# Shaping a nanobody against a DUF6673 domain

The target is a DUF6673 domain-containing protein from Oscillospiraceae.

Target sequence: MRINGVELPLDLYDLETAGRVQKALCNLSQELGALERKDVDWCESLREQMGAICRFFDTAFGKGTARRLFGRRQNLRSGYDAVNEFFRAFYEIRSRPDML

Starting nanobody, numbered sequentially along the chain: EVQLVESGGGLVQAGGSLRLSCAASGFTISGGWMYWYRQAPGKEREWVAAILHFNFTDYADSVKGRFTISRDNSKNTVYLQMNSLKPEDTAVYYCNVFVVSSSNTLKYYWGQGTQVTVSS

This is the structural model for those sequences.
């Protein structure tokens, strides 16, 4: 798949890749869900959300992926757009009849 | 029993509006990723809109500025407000939800769809 001009290979027939992706999705869900329930400073919340998104991409695609996607000036809208693009590609692969 | 049920479809004139609802039962949508898709006859299903954590939203280019996705956690329901409807918007509209259970199981839910028909 291609996100923010970066090519991110996603082969869910590869069991190691599938395992990393499932772990990354579970972590993202837990971290963002917990943040929605926290009573924290507004700016701290934005930073922690971006951190969770960066960890998601690094867990799913390898160390340094978030830096390639978002660069030095991280933008939370860009972060959520990338997550949405991932879910669209993930859905398309998971809808195929031959999926392991 | 777990269900997603779409409603609010129907026949409408071009330029009109409709509001689709997707009501969830048997699970809570507030921790999930929620989507609208549509499928016209003879075409592949296409993504329309997404709503993520903290109410971040995104839309397909073909519907930007005309459609709005939202949610009401107290009613366990996600919505699609469709304005300035065009005949090209004619399709069956599907709600889709991804959630992760407390046992780290990824769950996918699809509704049965609701028909939207836009006449010229």
């Amino acid at each position: 798949m291609r996100i923010n001009g970066v090519e991110l290979p996603l082969d869910l027939y590869d069991l190691e890749t599938a395992g990393r992706v499932q772990k990354a999705l579970c972590n993202l869900s837990q971290e963002l869900g917990a943040l929605e329930r926290k009573d924290v400073d507004w700016c701290e919340s934005l930073r922690e959300q971006m951190g969770a998104i960066c960890r998601f991409f690094d867990t799913a695609f390898g160390k340094g992926t978030a830096r390639r996607l978002f660069g030095r000036r991280q933008n939370l809208r860009s972060g959520y757009d990338a997550v949405n693009e991932f879910f669209r590609a993930f859905y398309e692969i998971r809808s195929r009849p031959d999926m392991l | 029993e777990v269900q997603l049920v779409e409603s609010g479809g129907g026949l409408v004139q071009a330029g009109g509006s409709l509001r689709l609802s997707c009501a969830a039962s048997g699970f809570t949508i507030s921790g999930g990723w929620m989507y609208w898709y549509r499928q016209a006859p003879g075409k592949e299903r296409e993504w329309v809109a997404a709503i993520l954590h903290f109410n971040f939203t995104d839309y397909a280019d073909s519907v930007k500025g005309r459609f709005t996705i939202s949610r009401d956690n107290s009613k366990n329901t996600v919505y699609l407000q469709m304005n300035s409807l065009k005949p090209e918007d004619t399709a069956v509209y599907y709600c889709n939800v991804f959630v992760v259970s407390s046992s780290n199981t990824l769950k996918y839910y699809w509704g049965q769809g609701t028909q939207v028909t836009v006449s010229s």

All structures and binding outcomes here are predictions, with no experimental measurements behind them.

## Trial 1

Problem: What happens when the starting nanobody takes Tyr35Gly, Phe54Val and Leu106Met?

Solution: Predicted affinity falls sharply. In CDR2, Phe54 lies against target Leu35, Glu36 and Gln49, and its backbone hydrogen-bonds to Glu36; valine only grazes Glu36. Glycine in CDR1 gives up the tyrosine's contact with target Phe87. Met106 in CDR3 newly reaches target Gln22 and Leu25, but losing two rings probably outweighs that.

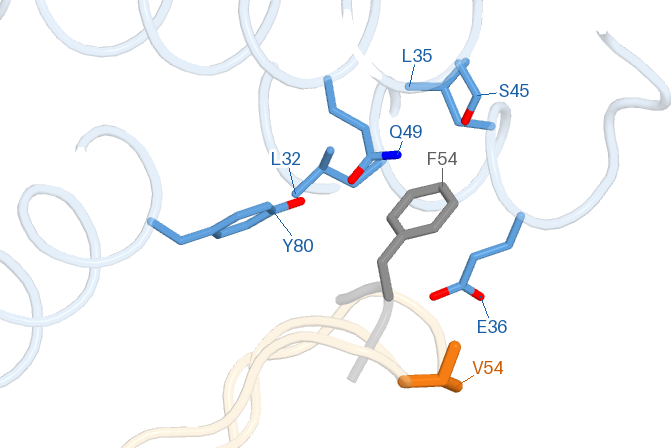
Phe54Val near target Leu35, Glu36 and Gln49, with the old side chain gray, the new one orange and target residues blue. Each close-up shows one of several predicted models, with close polar atoms joined by dashes; a bond that most other predictions lack is treated as absent in the text.

## Trial 2

Problem: How does the starting design respond to Phe54Lys, Phe56Glu and Asp58Thr, all in CDR2?

Solution: The variant is a far poorer predicted binder, and no reliable binding pose emerges. Originally, Phe56 rests on target Leu76, Arg77 and Tyr80, while Asp58 hydrogen-bonds to target Asn84. Replacing both phenylalanines with charged residues plausibly removes much of the loop's nonpolar packing.

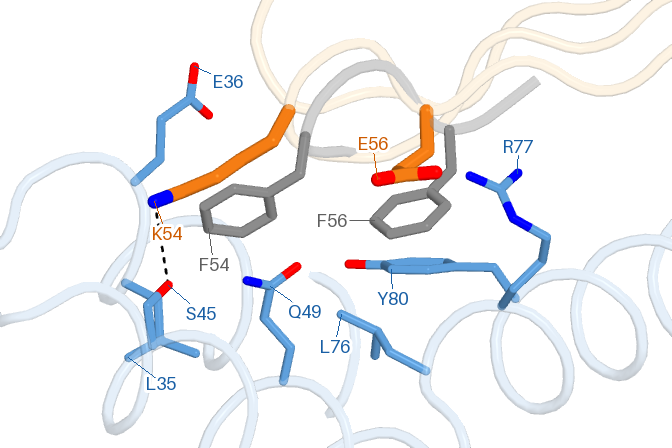
Phe54Lys and Phe56Glu with target Leu35, Glu36, Gln49, Leu76, Arg77 and Tyr80.

## Trial 3

Problem: What do Phe54Gln and Val100Asn do to the starting design?

Solution: They are predicted to weaken binding greatly. Gln54 merely brushes target Glu36 and Gln49. In CDR3, Asn100 trades valine's packing against target Cys26 and Ser29 for a backbone hydrogen bond to Ser29. Polar amides seem to be inadequate substitutes for these nonpolar surfaces.

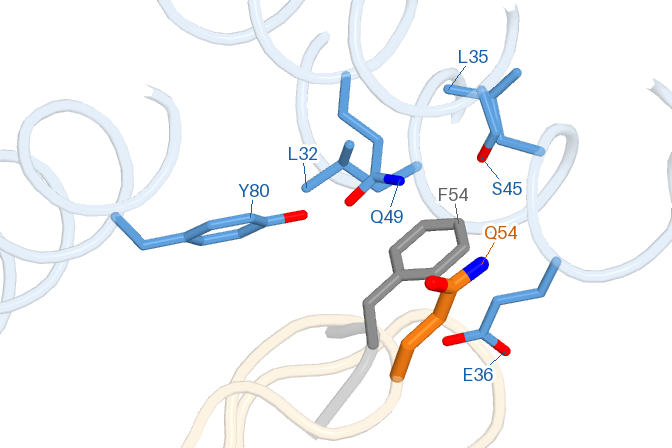
Phe54Gln beside target Leu35, Glu36 and Gln49.

## Trial 4

Problem: How do Gly31Gln, Phe54Leu and Phe98Tyr compare with the start?

Solution: The variant underperforms in silico. Leu54 keeps target Glu36, Gln49 and the backbone hydrogen bond, but touches Leu32 instead of Leu35, and binder Phe56 loses target Leu76. Gln31 in CDR1 and Tyr98 in CDR3 keep their predecessors' contacts, so a looser CDR2 fit is a possible cause.

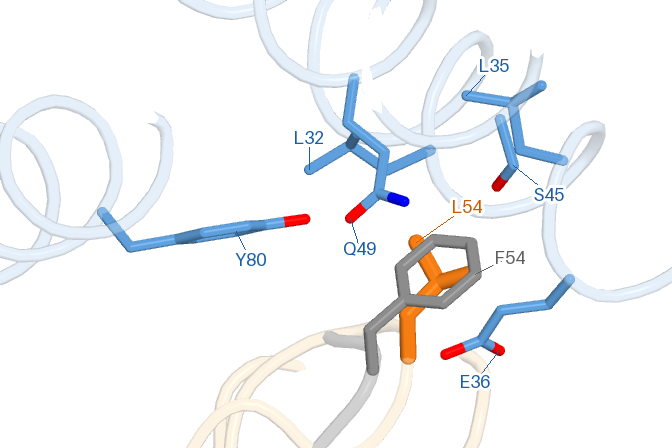
Phe54Leu among target Leu32, Leu35, Glu36 and Gln49.

## Trial 5

Problem: What follows from Phe54Lys and Asn104Trp in the starting design?

Solution: Predicted affinity drops steeply, and the nanobody cannot be placed reliably. The original Asn104, in CDR3, touches target Cys26, where tryptophan may be too bulky. Lysine might look suited to target Glu36, yet neither variant carrying Lys54 has found a dependable pose.

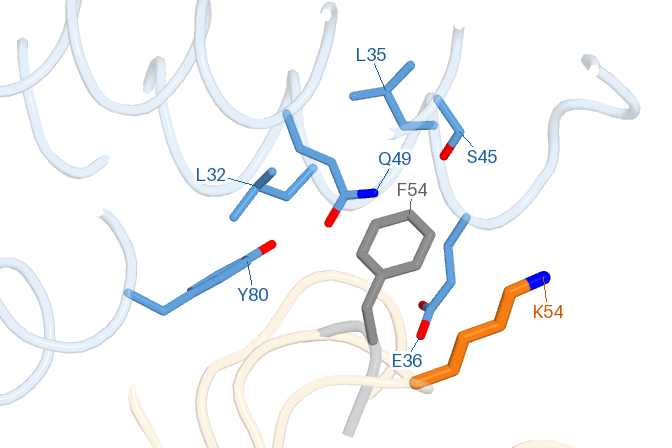
Phe54Lys with target Leu35, Glu36 and Gln49.

## Trial 6

Problem: What is the effect of Phe54Thr and Leu106Tyr on the start?

Solution: This is expected to be a much weaker binder, with a pose too uncertain to interpret. Short, polar threonine probably cannot cover the target surface that Phe54 does. Tyrosine's share, replacing a leucine that rests on target Phe90, cannot be separated out.

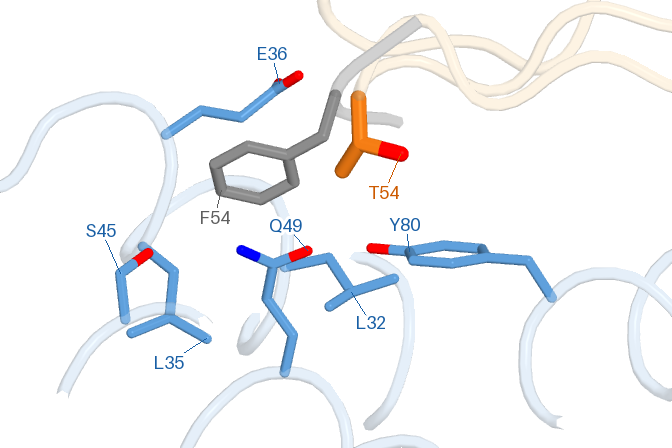
Phe54Thr, overlaid on the earlier design's pose, near target Leu35, Glu36 and Gln49.

## Trial 7

Problem: How does the starting design fare with Leu52Met, Leu106Phe and Tyr108Trp?

Solution: Predicted affinity rises, and all three mutations enter the running best. Phe106 keeps target Phe90 and adds Gln22 and Leu25, while binder Asn104 gains a backbone hydrogen bond to Gln22. Trp108 stays against target Phe90 and Arg94, without tyrosine's hydrogen bond. In CDR2, Met52 keeps target Tyr80 and exchanges Val83 for Asn84. Broader CDR3 packing may explain the gain, though no mutation is isolated.

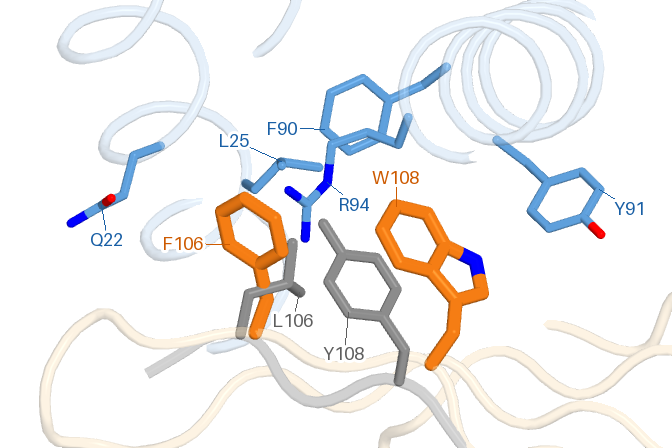
Leu106Phe and Tyr108Trp with target Gln22, Leu25, Phe90 and Arg94.

## Trial 8

Problem: What does Phe56Ile alone do to the running best?

Solution: Predicted affinity is essentially unchanged, so Phe56 stays. Isoleucine holds on to target Tyr80 but loses Leu76 and Arg77. Those two contacts appear dispensable, and this position evidently does not require a ring.

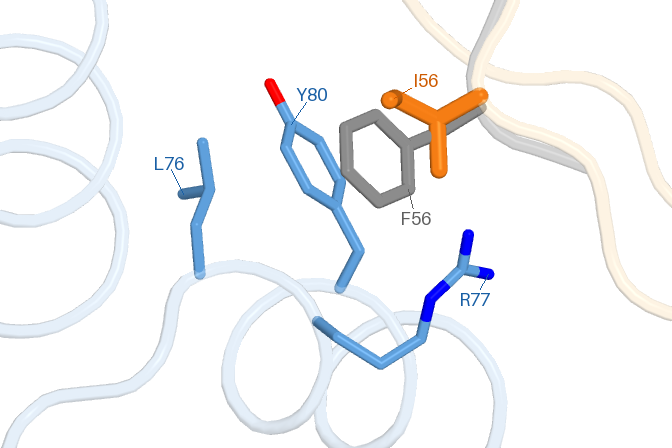
Phe56Ile beside target Leu76, Arg77 and Tyr80.

## Trial 9

Problem: What comes of Asn104Gln with Phe106Tyr?

Solution: The variant performs about equally in silico, and neither mutation is kept. Gln104 retains the backbone hydrogen bond to target Gln22 but leaves Cys26. Tyr106 still meets target Leu25 and Phe90, exchanging Gln22 packing for a hydrogen bond to Arg94. Its tolerance here suggests that threonine was the main liability in trial 6.

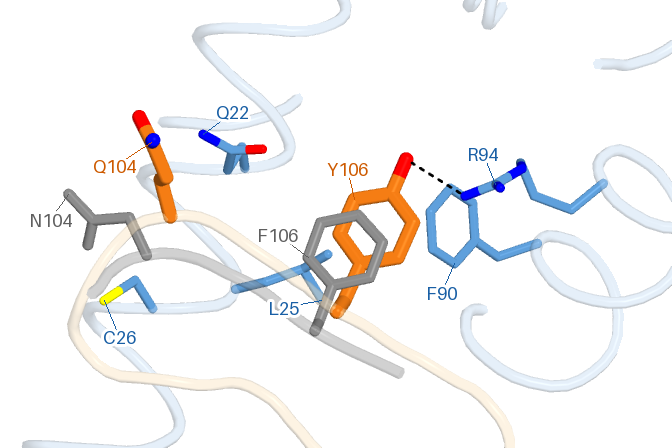
Phe106Tyr and Asn104Gln with target Gln22, Leu25, Cys26, Phe90 and Arg94.

## Trial 10

Problem: How does the running best respond to Phe54Tyr and Trp108Leu?

Solution: The pair is predicted to weaken binding. Tyr54 preserves phenylalanine's contacts and adds hydrogen bonds to target Ser45 and the backbone of Leu35 and Glu36. Leu108 leaves target Phe90 and Arg94 for Tyr91. The cost could lie in that lost packing, or in stripping water from the new hydroxyl.

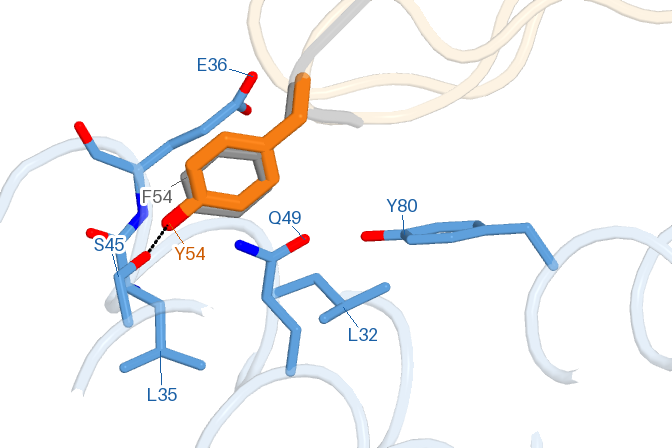
Phe54Tyr with target Leu35, Glu36, Ser45 and Gln49.

## Trial 11

Problem: What happens with Ala50Leu and Phe98Val?

Solution: Predicted affinity holds roughly level, and the running best stands. Phe98 lies on target Leu25 and Phe87, whereas valine scarcely reaches Phe87. However, Leu50 in CDR2 now presses against target Asn84, and binder Tyr35 and Phe106 pick up Phe87. Neighbors may be compensating for the missing ring.

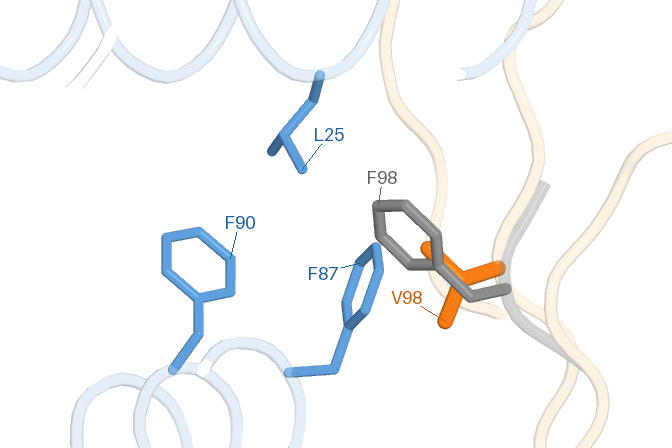
Phe98Val near target Leu25, Phe87 and Phe90.

## Trial 12

Problem: What does Phe98Trp do by itself?

Solution: It gives a better predicted binder and joins the running best. Tryptophan gives up target Leu25 but spans Phe87, Phe90 and Ser95; its larger ring probably suits this aromatic patch. Binder Tyr35 also engages target Asn84 and Phe87, and binder Gly31 gains a backbone hydrogen bond to target Ser29.

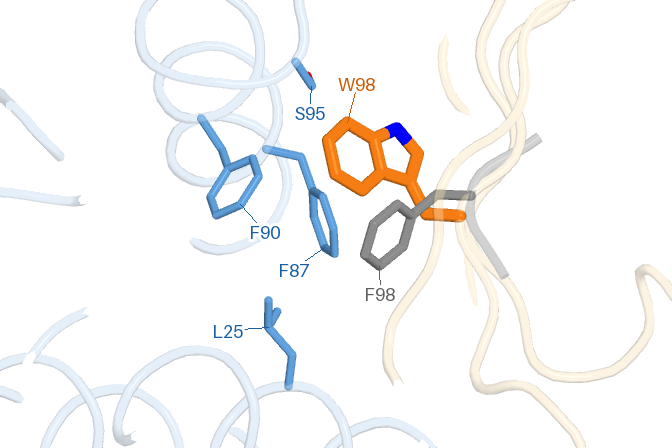
Phe98Trp with target Leu25, Phe87, Phe90 and Ser95.

## Trial 13

Problem: How do Phe54Leu and Val100Leu affect this running best?

Solution: Predicted affinity falls a long way. Leu54 again misses target Leu35, despite keeping Glu36 and Gln49. Leu100 adds target Gln30 to Cys26, but binder Trp98 and Trp108 both lose target Ser95. The longer side chain may shift CDR3, compounding a poorer fit in CDR2.

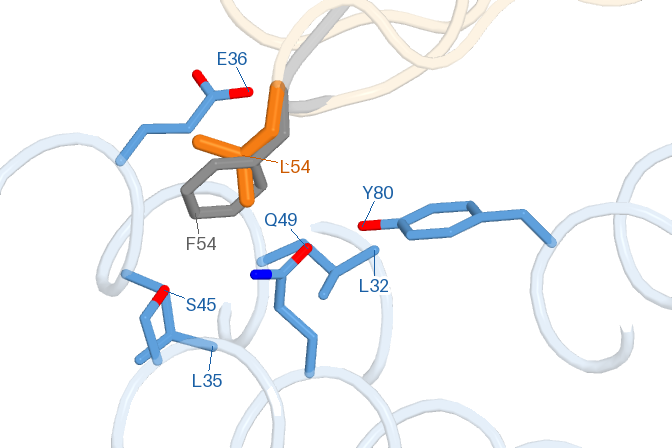
Phe54Leu near target Leu35, Glu36 and Gln49.

## Trial 14

Problem: What is the effect of His53Ile, a single mutation in CDR2?

Solution: The variant underperforms badly in silico. Isoleucine keeps histidine's contacts with target Leu32 and Glu36 and even adds Tyr80. Yet the backbone hydrogen bonds from binder Phe54 to target Glu36 and from binder Gly31 to target Ser29 disappear. A branched, nonpolar side chain may unseat both loops where the flat, polar ring fits.

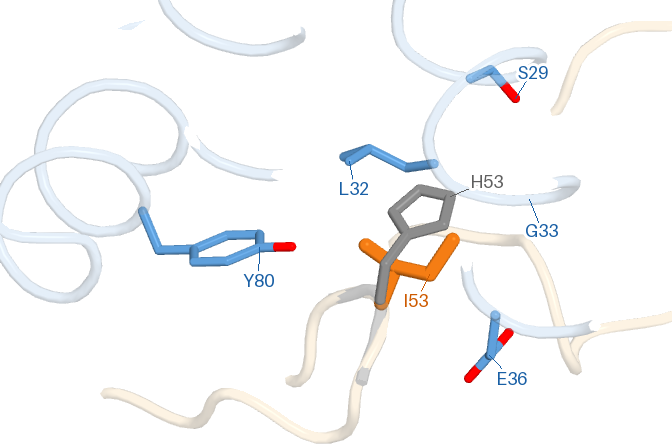
His53Ile among target Ser29, Leu32, Glu36 and Tyr80.

## Trial 15

Problem: What do Tyr35Leu and Asn104Val do together?

Solution: The result is a far poorer predicted binder. Tyr35 hydrogen-bonds to target Asn84 and rests on Phe87, while leucine only skims Asn84. Val104 replaces asparagine's hydrogen bond to target Gln30 with a backbone bond to Gln22. Losing tyrosine's ring and hydroxyl is a plausible cause, consistent with trial 1.

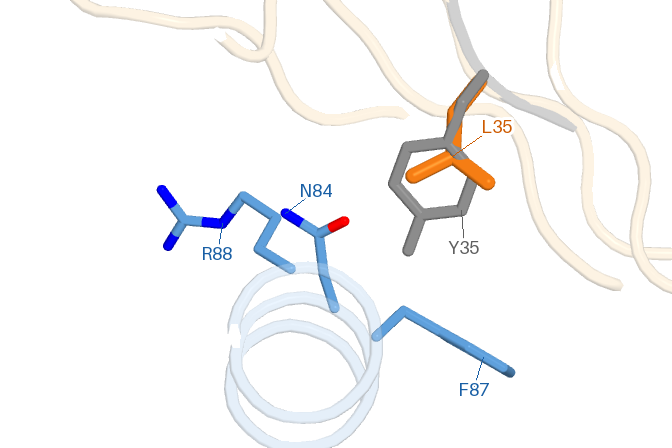
Tyr35Leu beside target Asn84, Phe87 and Arg88.

## Trial 16

Problem: How does the running best fare with Trp33Phe and Phe56Tyr?

Solution: The pair is predicted to strengthen binding, and both mutations are carried forward. In CDR1, Phe33 keeps target Leu28, Ser29 and Phe87 but gives up Val83, which binder Met52 now touches. Tyr56 keeps target Arg77 and Tyr80, loses Leu76 and hydrogen-bonds to Asp81. That new bond, a snugger fit around the smaller ring, or both could be responsible.

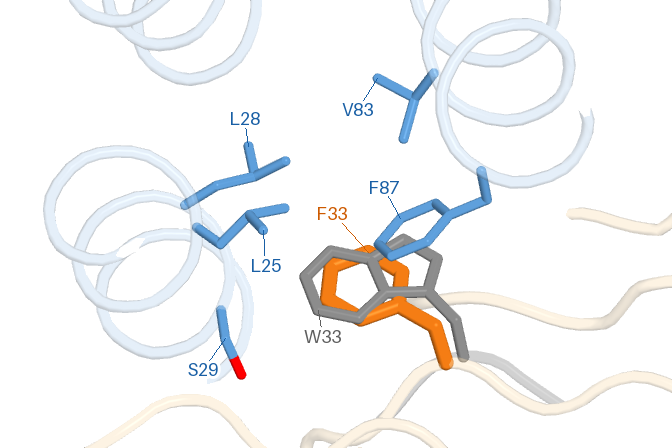
Trp33Phe with target Leu28, Ser29, Val83 and Phe87.

## Trial 17

Problem: What follows from Gly31Leu, Phe33Gly and Phe54Leu?

Solution: Predicted affinity plunges. Leu31 preserves the backbone hydrogen bond to target Ser29, but Gly33 makes no lasting contact, and Leu54 once more lacks target Leu35. Binder Tyr35 also loses target Asn84. Removing two rings probably leaves gaps under both CDR1 and CDR2.

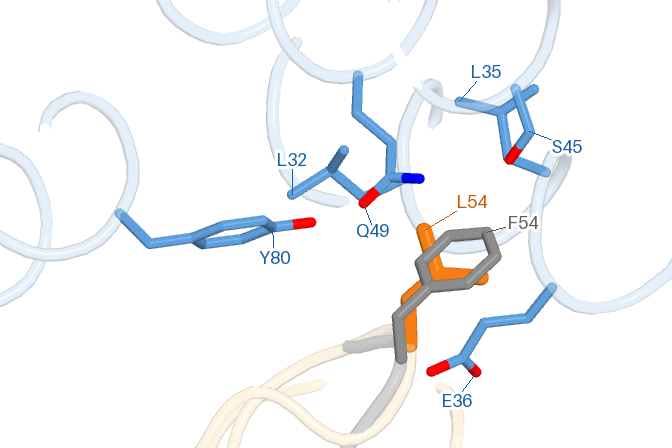
Phe54Leu with target Leu32, Leu35, Glu36 and Gln49.

## Trial 18

Problem: How do Phe33Leu, Trp98Val and Phe106Asn compare with the running best?

Solution: The variant is expected to be a much weaker binder. Leu33 and Val98 each keep only target Phe87. Asn106 touches target Leu25 and hydrogen-bonds to Gln22, but loses Cys26 and Phe87. All three original rings meet target Phe87, so shrinking them together probably leaves too little to compensate, unlike in trial 11.

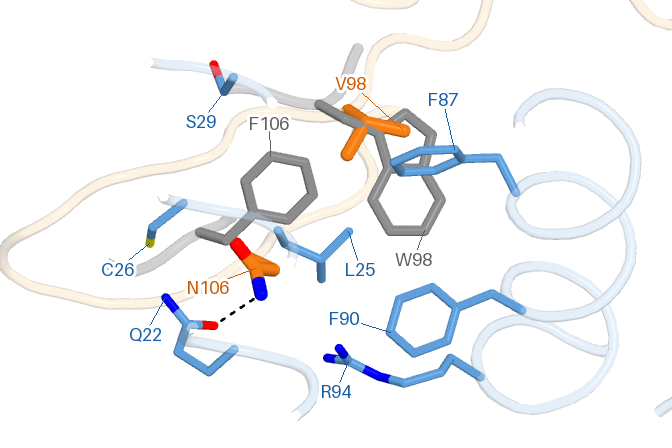
Phe106Asn and Trp98Val with target Gln22, Leu25, Cys26, Phe87 and Phe90.

## Trial 19

Problem: What do Phe33Pro and Phe54Tyr do to the running best?

Solution: They are predicted to weaken binding severely. Pro33 keeps target Phe87 but loses Leu28 and Ser29, and binder Gly31 no longer hydrogen-bonds to Ser29; proline may distort CDR1. Tyr54 again adds hydrogen bonds to the target backbone at Leu35 and Glu36, without rescuing the design.

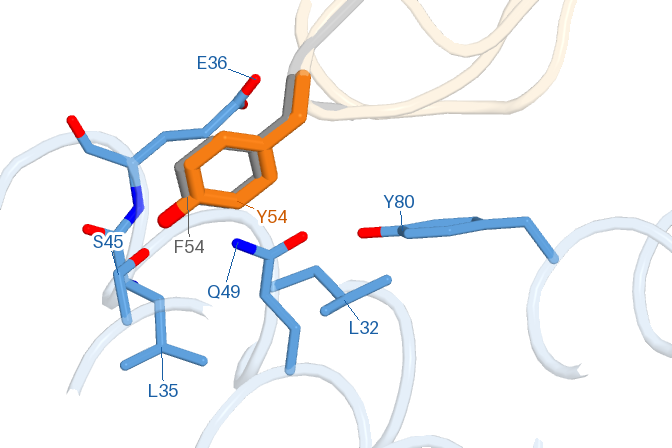
Phe54Tyr beside target Leu35, Glu36 and Gln49.

## What this target wants

The overall best is the trial 16 design, a far better predicted binder than the start, with a confidently modelled interface. It carries Trp33Phe, Leu52Met, Phe56Tyr, Phe98Trp, Leu106Phe and Tyr108Trp.

Final sequence: EVQLVESGGGLVQAGGSLRLSCAASGFTISGGFMYWYRQAPGKEREWVAAIMHFNYTDYADSVKGRFTISRDNSKNTVYLQMNSLKPEDTAVYYCNVWVVSSSNTFKWYWGQGTQVTVSS

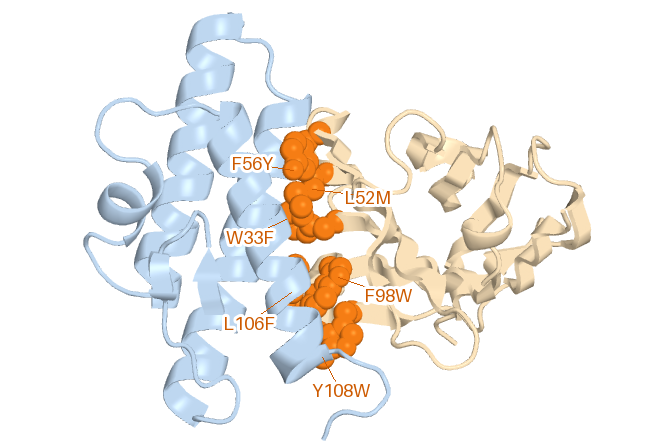
The whole final complex, with the target pale blue, the binder pale orange and side chains that differ from the start as orange spheres.

The predictions favor aromatic side chains around target Leu25, Leu28, Phe87 and Phe90: binder Phe33, Tyr35, Trp98, Phe106 and Trp108. Trp98 is the only gain traced to one mutation, and tyrosine appears acceptable at 106. Framework residues Tyr37, Arg45 and Trp110 extend the interface over target Tyr91.

In CDR2, the predictions favor His53 and Phe54 against target Leu32, Leu35 and Glu36, with binder Arg71 forming a salt bridge to Glu36. Every variant replacing Phe54 loses predicted affinity, although each also carries other mutations. Position 56 is more forgiving: beside Met52, isoleucine suffices to contact target Tyr80, while tyrosine also reaches Asp81.

The changes to avoid, on these predictions, are isoleucine at 53, any tested replacement at 54, small or aliphatic residues at 33 and 35, and shrinking several rings at once. Extra hydrogen bonds alone are no assurance of stronger predicted binding when ring packing is lost.